# Replacing nanobody side chains at the surface of a DUF1653 protein

The surface covered by this nanobody was a patch of β-strands, rich in aliphatic side chains and bordered by loops carrying several polar ones. It belonged to the target, a bacterial DUF1653 domain-containing protein.

Target sequence: MQEVHVGKVYKHFKGHQYLVLCIAMHTETNETMVIYQDLHDQDKIYARPYDMFISKVDKEKYPYIQQIYRFQEVL

Starting nanobody: EVQLVESGGGLVQPGGSLTLSCAASGFTFSINSMAWYRQAPGKKRELVAFIQRDGITNYMDSVKGRFTISRDNAKNSVYLQMNSLRAEDTAVYYCAAFSVETIKMSWGQGTLVTVSS

Here is the predicted structure of the unmutated complex.
């Protein structure tokens, strides 16, 4: 997945689902951040660097996981 | 302090329509995304629809084509037009805001929608 869409739901490869709330700049590090909500615990808001959000599952560590990206948009 | 006040819930027959409204205050409405969630009896609260500050929308698959989220920045309000209602749409509907200023979700009190023949 090369592009993160605000307002879309993403499934983490461990099974949890998240809503992307916005894309923001981290003013200390100048990193682009994905800001997202845990749909299971809806007051929990997380931030992750954009490049890490769109990264692939480490198949050496998780060889049984079929999902390619760590976060995959739910169709 | 952020306040979200929902209205427009009620009893409706299958196939019917309702419009929910949410009046917002206590934050800069025009820069924040808004959403509707719902919680059916015995179920977890689920996202229904999301609208970005610029008006771009997204919906859960189960409501696509039947529900429309919209916003009016001049009135600090967000709406949910619900058409072709089904029994499975019965739930308490919550208006929600994500505040970019506080990095927090804010929730309304909920409005009950009952779809029953």
């Amino acid at each position: 997945m090369q592009e993160v869409h605000v307002g879309k739901v993403y499934k983490h490869f461990k099974g949890h689902q998240y809503l992307v709330l916005c894309i923001a700049m981290h003013t200390e590090t100048n990193e682009t951040m994905v800001i997202y909500q845990d749909l299971h615990d809806q007051d929990k808001i997380y931030a992750r660097p954009y490049d890490m959000f769109i990264s692939k599952v480490d198949k050496e560590k998780y060889p049984y996981i079929q999902q390619i990206y760590r976060f995959q948009e739910v169709l | 302090e952020v306040q979200l006040v929902e209205s427009g819930g009620g009893l409706v027959q299958p196939g019917g329509s309702l419009t929910l409204s949410c009046a917002a205050s206590g934050f800069t409405f025009s820069i924040n995304s808004m959403a509707w969630y719902r919680q059916a009896p015995g179920k977890k609260r689920e996202l229904v629809a999301f609208i970005q500050r610029d008006g771009i929308t997204n919906y859960m698959d189960s409501v696509k084509g039947r529900f429309t989220i919209s916003r009016d920045n001049a009135k600090n309000s967000v709406y949910l037009q619900m058409n072709s209602l089904r029994a499975e749409d019965t739930a308490v509907y919550y208006c929600a805001a994500f505040s970019v200023e506080t990095i927090k979700m804010s929730w309304g009190q909920g409005t009950l929608v009952t779809v029953s023949s």

Every structure and binding outcome here was computed, and none was measured. Residues are numbered sequentially along each chain, without an antibody numbering scheme.

In the starting model, the binder's F50, F98 and M105 surrounded target L21, while its Q52 and N58 hydrogen-bonded to the target backbone at V6 and G7. Framework residues Y37, R45 and W107 gathered around target Q42. Each mutant was compared with the incumbent, the best design up to that point.

## F29->S + I56->T + E101->D + I103->L

The prediction was that these replacements strengthened binding. Binder positions 29, 56 and 101 had no lasting target contact before or after. In CDR3, I103 had rested against target I45, whereas leucine only grazed target I35 and I45. These contacts did not explain the gain, and no single replacement could take credit. All four were carried forward.

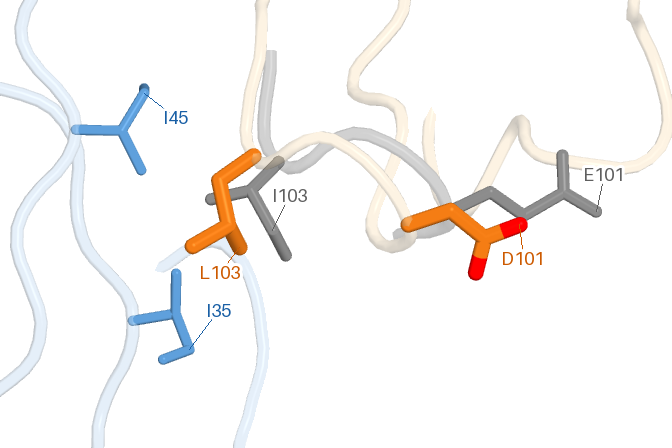
I103->L and E101->D are shown with target I35 and I45, with old side chains gray, new ones orange and target residues blue. Here and below, any dashes link polar atoms that lie close in one sampled model; the text counts only contacts that most of the models share.

## N32->D

For N32->D, the computed verdict on binding was favorable. The CDR1 asparagine had brushed target L21 and C22, and aspartate made no persistent contact. However, binder S33 and Q52 both gained hydrogen bonds to the backbone of target L21, suggesting that the replacement helped its neighbors settle against the strand. This mutant became the incumbent.

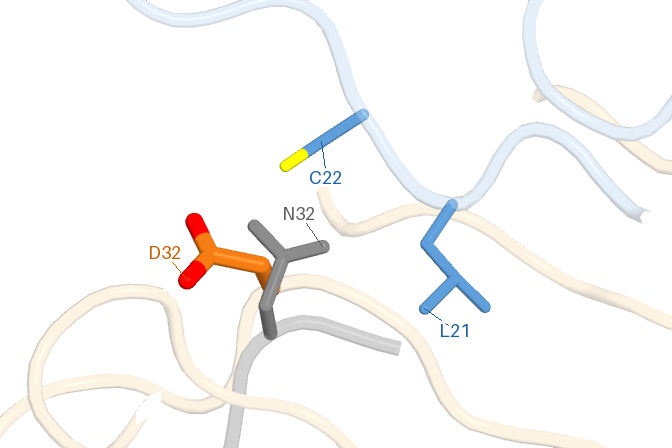
N32->D is shown with target L21 and C22.

## T56->H + F98->I + M105->Y

This mutant was predicted to lose much of its affinity. T56 had only skimmed target V6, but F98 had covered target L21, C22, I35 and I45, with M105 alongside. No reliable pose emerged. Reshaping two central CDR3 side chains may have spoiled their hydrophobic fit, and the incumbent stayed.

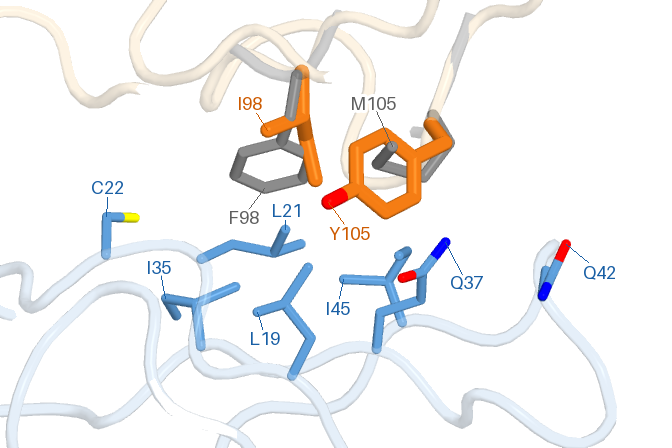
M105->Y and F98->I are laid onto the incumbent's pose beside target L21, C22, I35 and I45.

## M105->K

The M105->K replacement sharply reduced modelled affinity. Methionine had lain against target L21, Q37 and I45, and the lysine mutant could not be placed with confidence. Both side chains are long and flexible, so the likely problem was burying a charge between aliphatic residues. Methionine was retained.

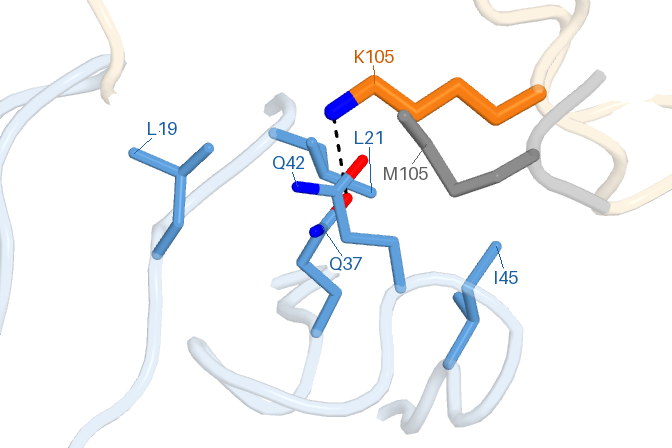
M105->K is shown with target L21, Q37 and I45.

## Q52->W

The expectation was that Q52->W left binding about unchanged. In CDR2, tryptophan kept the contact with target V6 and gave up glutamine's hydrogen bond to the target L21 backbone. Both it and binder D32 now leaned on target C22. Added packing plausibly offset the lost bond, and the incumbent remained.

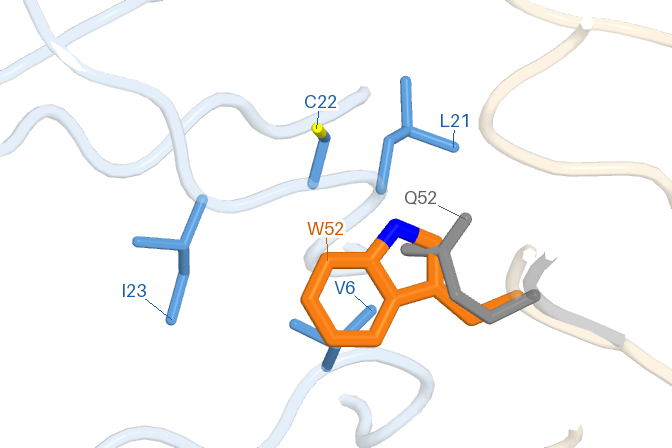
Q52->W is shown with target V6, L21, C22 and I23.

## F50->V + Q52->Y + N58->W

Here the predicted verdict was strongly unfavorable. F50 had spanned target V6, G7, L19 and L21, while Q52 and N58 bonded to the target backbone. With all three CDR2 residues changed, no dependable pose was found and the mutant was dropped. Valine probably covered too little surface, though its effect could not be separated.

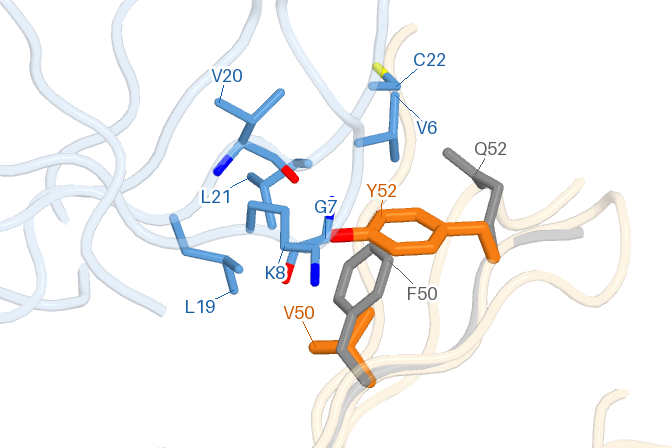
Q52->Y and F50->V are laid onto the incumbent's pose beside target V6, G7, L19 and L21.

## S33->I + N58->F + M105->T

This mutant was expected to bind far more weakly, and it adopted a different pose. Positions 33 and 58 lost their bonds to the target backbone, with I33 now meeting target V9 and L19, and F58 meeting target Q17 and H40. T105 hydrogen-bonded to target Q37 in place of methionine's broader packing. The new contacts apparently compensated poorly, and nothing was kept.

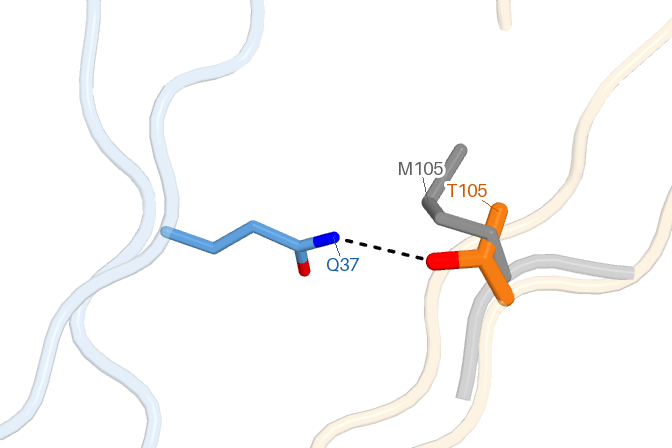
M105->T is shown with target Q37, with the old binder laid onto the new pose.

## F50->W + T56->E + V100->I + K104->S

These replacements greatly reduced predicted affinity and were discarded. W50 bonded to the backbone of target G7 and reached target V9, but lost phenylalanine's packing against target V6 and L21. E56 made no stable contact, I100 met target C22, and S104, like lysine, grazed target I45.

Despite new contacts elsewhere, binder S33 and Q52 both lost their bonds to target L21. The hold on that leucine seemed to matter more than the additions.

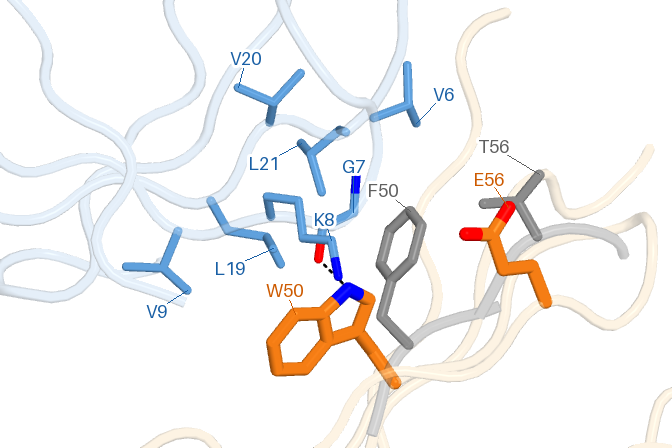
F50->W and T56->E are shown with target V6, G7, V9, L19 and L21.

## S33->F + S99->D + T102->I

The prediction was that this set severely weakened binding, and no trustworthy pose resulted. CDR3 residues S99 and T102 had made no sustained contact, whereas S33 had bonded to the target L21 backbone. A bulky ring in that close approach was a plausible but unproven cause. The incumbent stood.

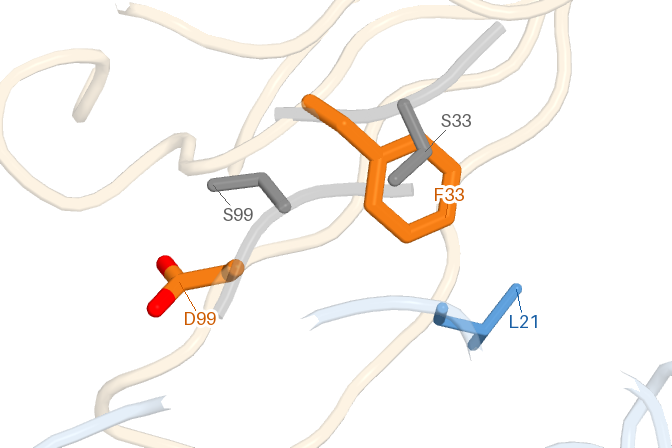
S33->F and S99->D are shown with target L21.

## S33->L

For S33->L alone, the computed verdict was strongly unfavorable. Leucine touched target L21 but had no hydroxyl to bond with its backbone. Binder Q52 also lost its contacts with target V6 and L21, and F50 let go of target L19, although a few contacts formed elsewhere. The extra bulk probably disturbed its neighbors, so even beside a hydrophobic residue a small polar group could fit better. Serine stayed.

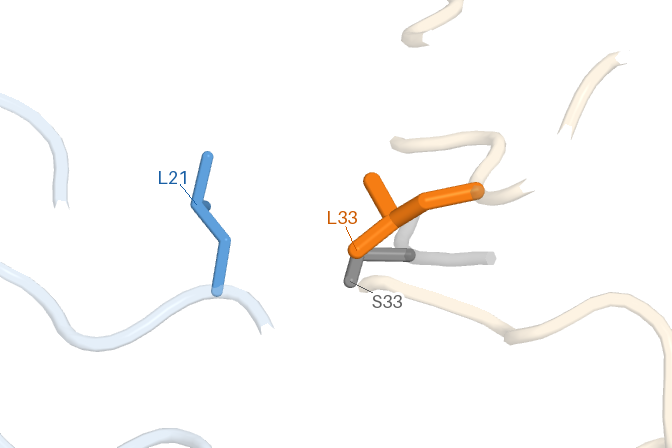
S33->L is shown with target L21.

## S33->R + Y59->F + M105->D

This mutant was predicted to lose a great deal of affinity and had no convincing pose. Y59 had only brushed target L75, but S33 and M105 had both engaged target L21. Bringing charges to that largely nonpolar center was the likelier trouble. None of the replacements was adopted.

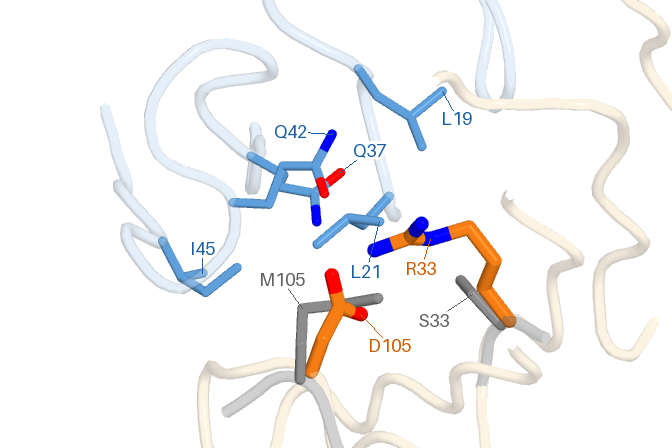
M105->D and S33->R are laid onto the incumbent's pose beside target L21, Q37 and I45.

## N58->W

The N58->W replacement steeply lowered computed affinity. Asparagine had nestled against target G7 and bonded to its backbone, while tryptophan left the pose unresolved. Glycine lets a partner approach the main chain closely, which presumably suited a compact amide better than a large ring. Asparagine was kept.

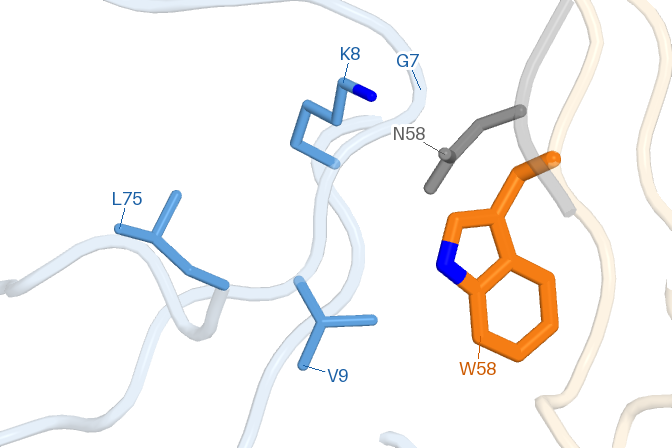
N58->W is shown with target G7, K8, V9 and L75.

## F50->L + Q52->F + V100->Y

The expectation was that this combination weakened binding greatly. It removed F50's ring from target L19 and L21, eliminated Q52's bonding amide, and enlarged V100, which had skimmed target C22 and A24. Without a credible pose, the loss could not be assigned, and the incumbent held.

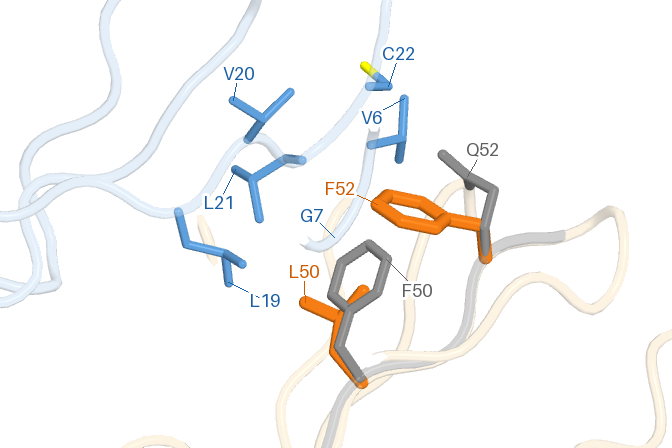
F50->L and Q52->F are laid onto the incumbent's pose beside target V6, L19, L21 and C22.

## F50->P + N58->S + M105->G

The modelled verdict on this mutant was heavily unfavorable, with no secure pose. Three side chains that together had reached from target G7 across L21 to I45 were all shortened. Lost packing was a likely cause, and proline and glycine can also destabilize strands. The mutant was set aside.

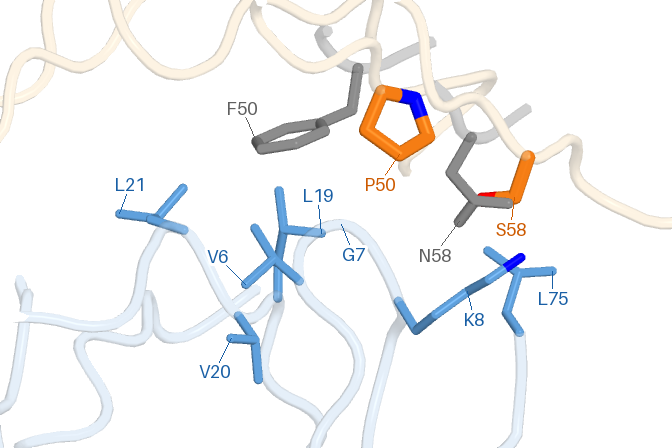
F50->P and N58->S are shown with target V6, G7, L19 and L21.

## D32->E + S33->L + K104->R + M105->F

This mutant was expected to lose affinity, and it sat differently on the target. E32 gained contact with target G7, L33 exchanged serine's backbone bond for target V9 and L19, and R104 lost a light touch on target I45. F105 met target L19 and L39 instead of L21, Q37 and I45. Hydrophobic contact elsewhere seemed an incomplete substitute, and the incumbent remained.

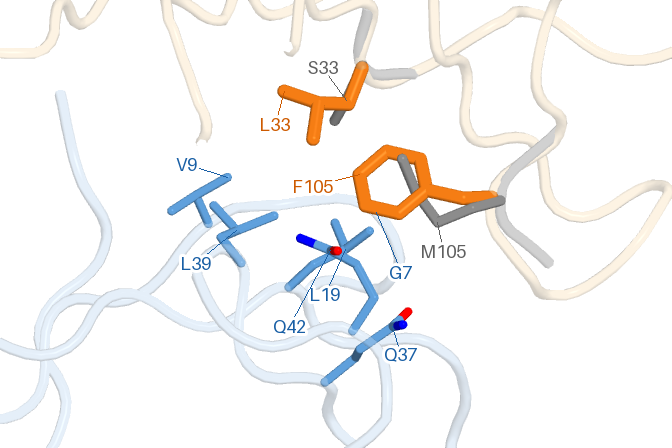
M105->F and S33->L are shown with target V9, L19 and L39, with the old binder laid onto the new pose.

## Q52->L + N58->Q + F98->Y + K104->E

These replacements drastically reduced predicted affinity, left the pose uncertain and were not kept. Leucine could not reproduce Q52's bond, and glutamine lengthened the amide facing target G7. Tyrosine added a hydroxyl to the ring that had covered target L21 and I35, while glutamate reversed a charge near target I45. Any of them might have contributed.

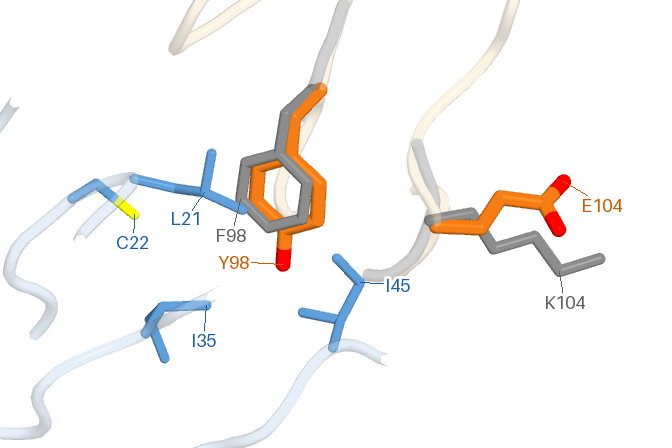
F98->Y and K104->E are laid onto the incumbent's pose beside target L21, C22, I35 and I45.

## S33->N + F50->M + V100->I

The prediction was that this set made binding much weaker. N33 preserved the bond to target L21, and I100 settled against target A24 and I35, but of phenylalanine's partners M50 retained only target L21. Binder Q52 lost its contacts, N58 shifted its bond from target G7 to V6, and binder K64 approached the like-charged target K8. Keeping the bond at position 33 was evidently insufficient, and the mutant was dropped.

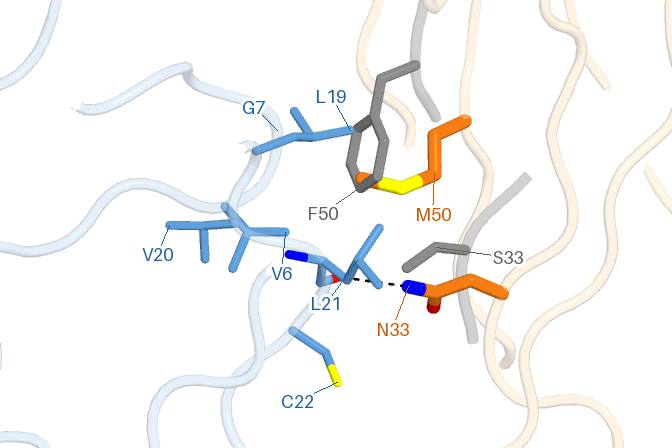
F50->M and S33->N are shown with target V6, G7, L19 and L21.

## F50->V + N58->K + F98->V

For this trio, the computed verdict was very unfavorable, and no reliable placement emerged. Both rings flanking target L21 were removed, along with the amide bonded to target G7. The short valines probably could not fill the vacated space. The incumbent stayed.

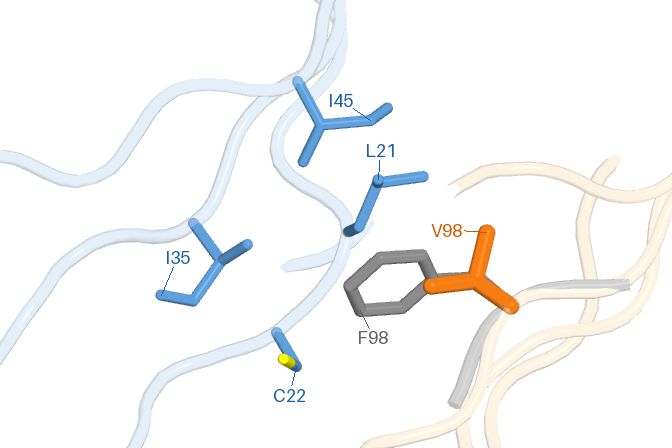
F98->V is laid onto the incumbent's pose beside target L21, C22, I35 and I45.

## Q52->Y + R53->Y + D54->S

This mutant was predicted to gain affinity. Y52 lay against target V6 and C22, giving up the bond to the target L21 backbone, while CDR2 positions 53 and 54 had no lasting contact before or after. Tryptophan had made a similar trade without benefit, so these contacts alone did not explain the gain. All three replacements were carried forward.

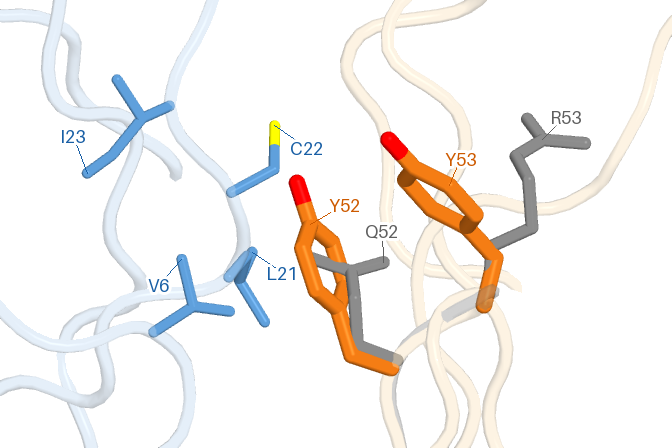
Q52->Y and R53->Y are shown with target V6, L21, C22 and I23.

## The resulting design and what the target favors

The best design carried F29->S + N32->D + Q52->Y + R53->Y + D54->S + I56->T + E101->D + I103->L. It was predicted to bind far better than the start, with a confidently modelled interface.

Final sequence: EVQLVESGGGLVQPGGSLTLSCAASGFTSSIDSMAWYRQAPGKKRELVAFIYYSGTTNYMDSVKGRFTISRDNAKNSVYLQMNSLRAEDTAVYYCAAFSVDTLKMSWGQGTLVTVSS

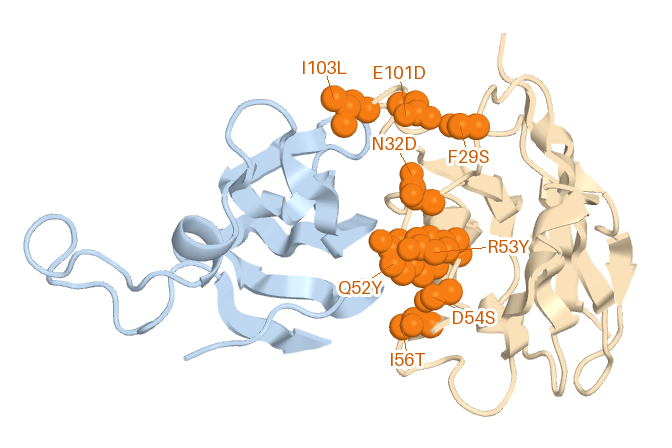
The final complex is shown with the target pale blue, the binder pale orange and side chains that differ from the start as orange spheres.

The predictions favored a hydrophobic center of binder F50, F98 and M105 around target L21, although the phenylalanines were only ever replaced alongside other residues. They also favored small polar side chains, S33 and N58, bonding to the target backbone at L21 and at G7 and L75, respectively. Framework Y37, R45 and W107 held target Q42, and binder L47 covered target L19, but none was varied.

Binder position 52 accepted an aromatic ring against target V6 and C22, and the other retained replacements lay where contact was light or absent. The predictions thus favored varying the margins while avoiding bulk at binder positions 33 and 58, charge at 105, and loss of the phenylalanines at 50 and 98.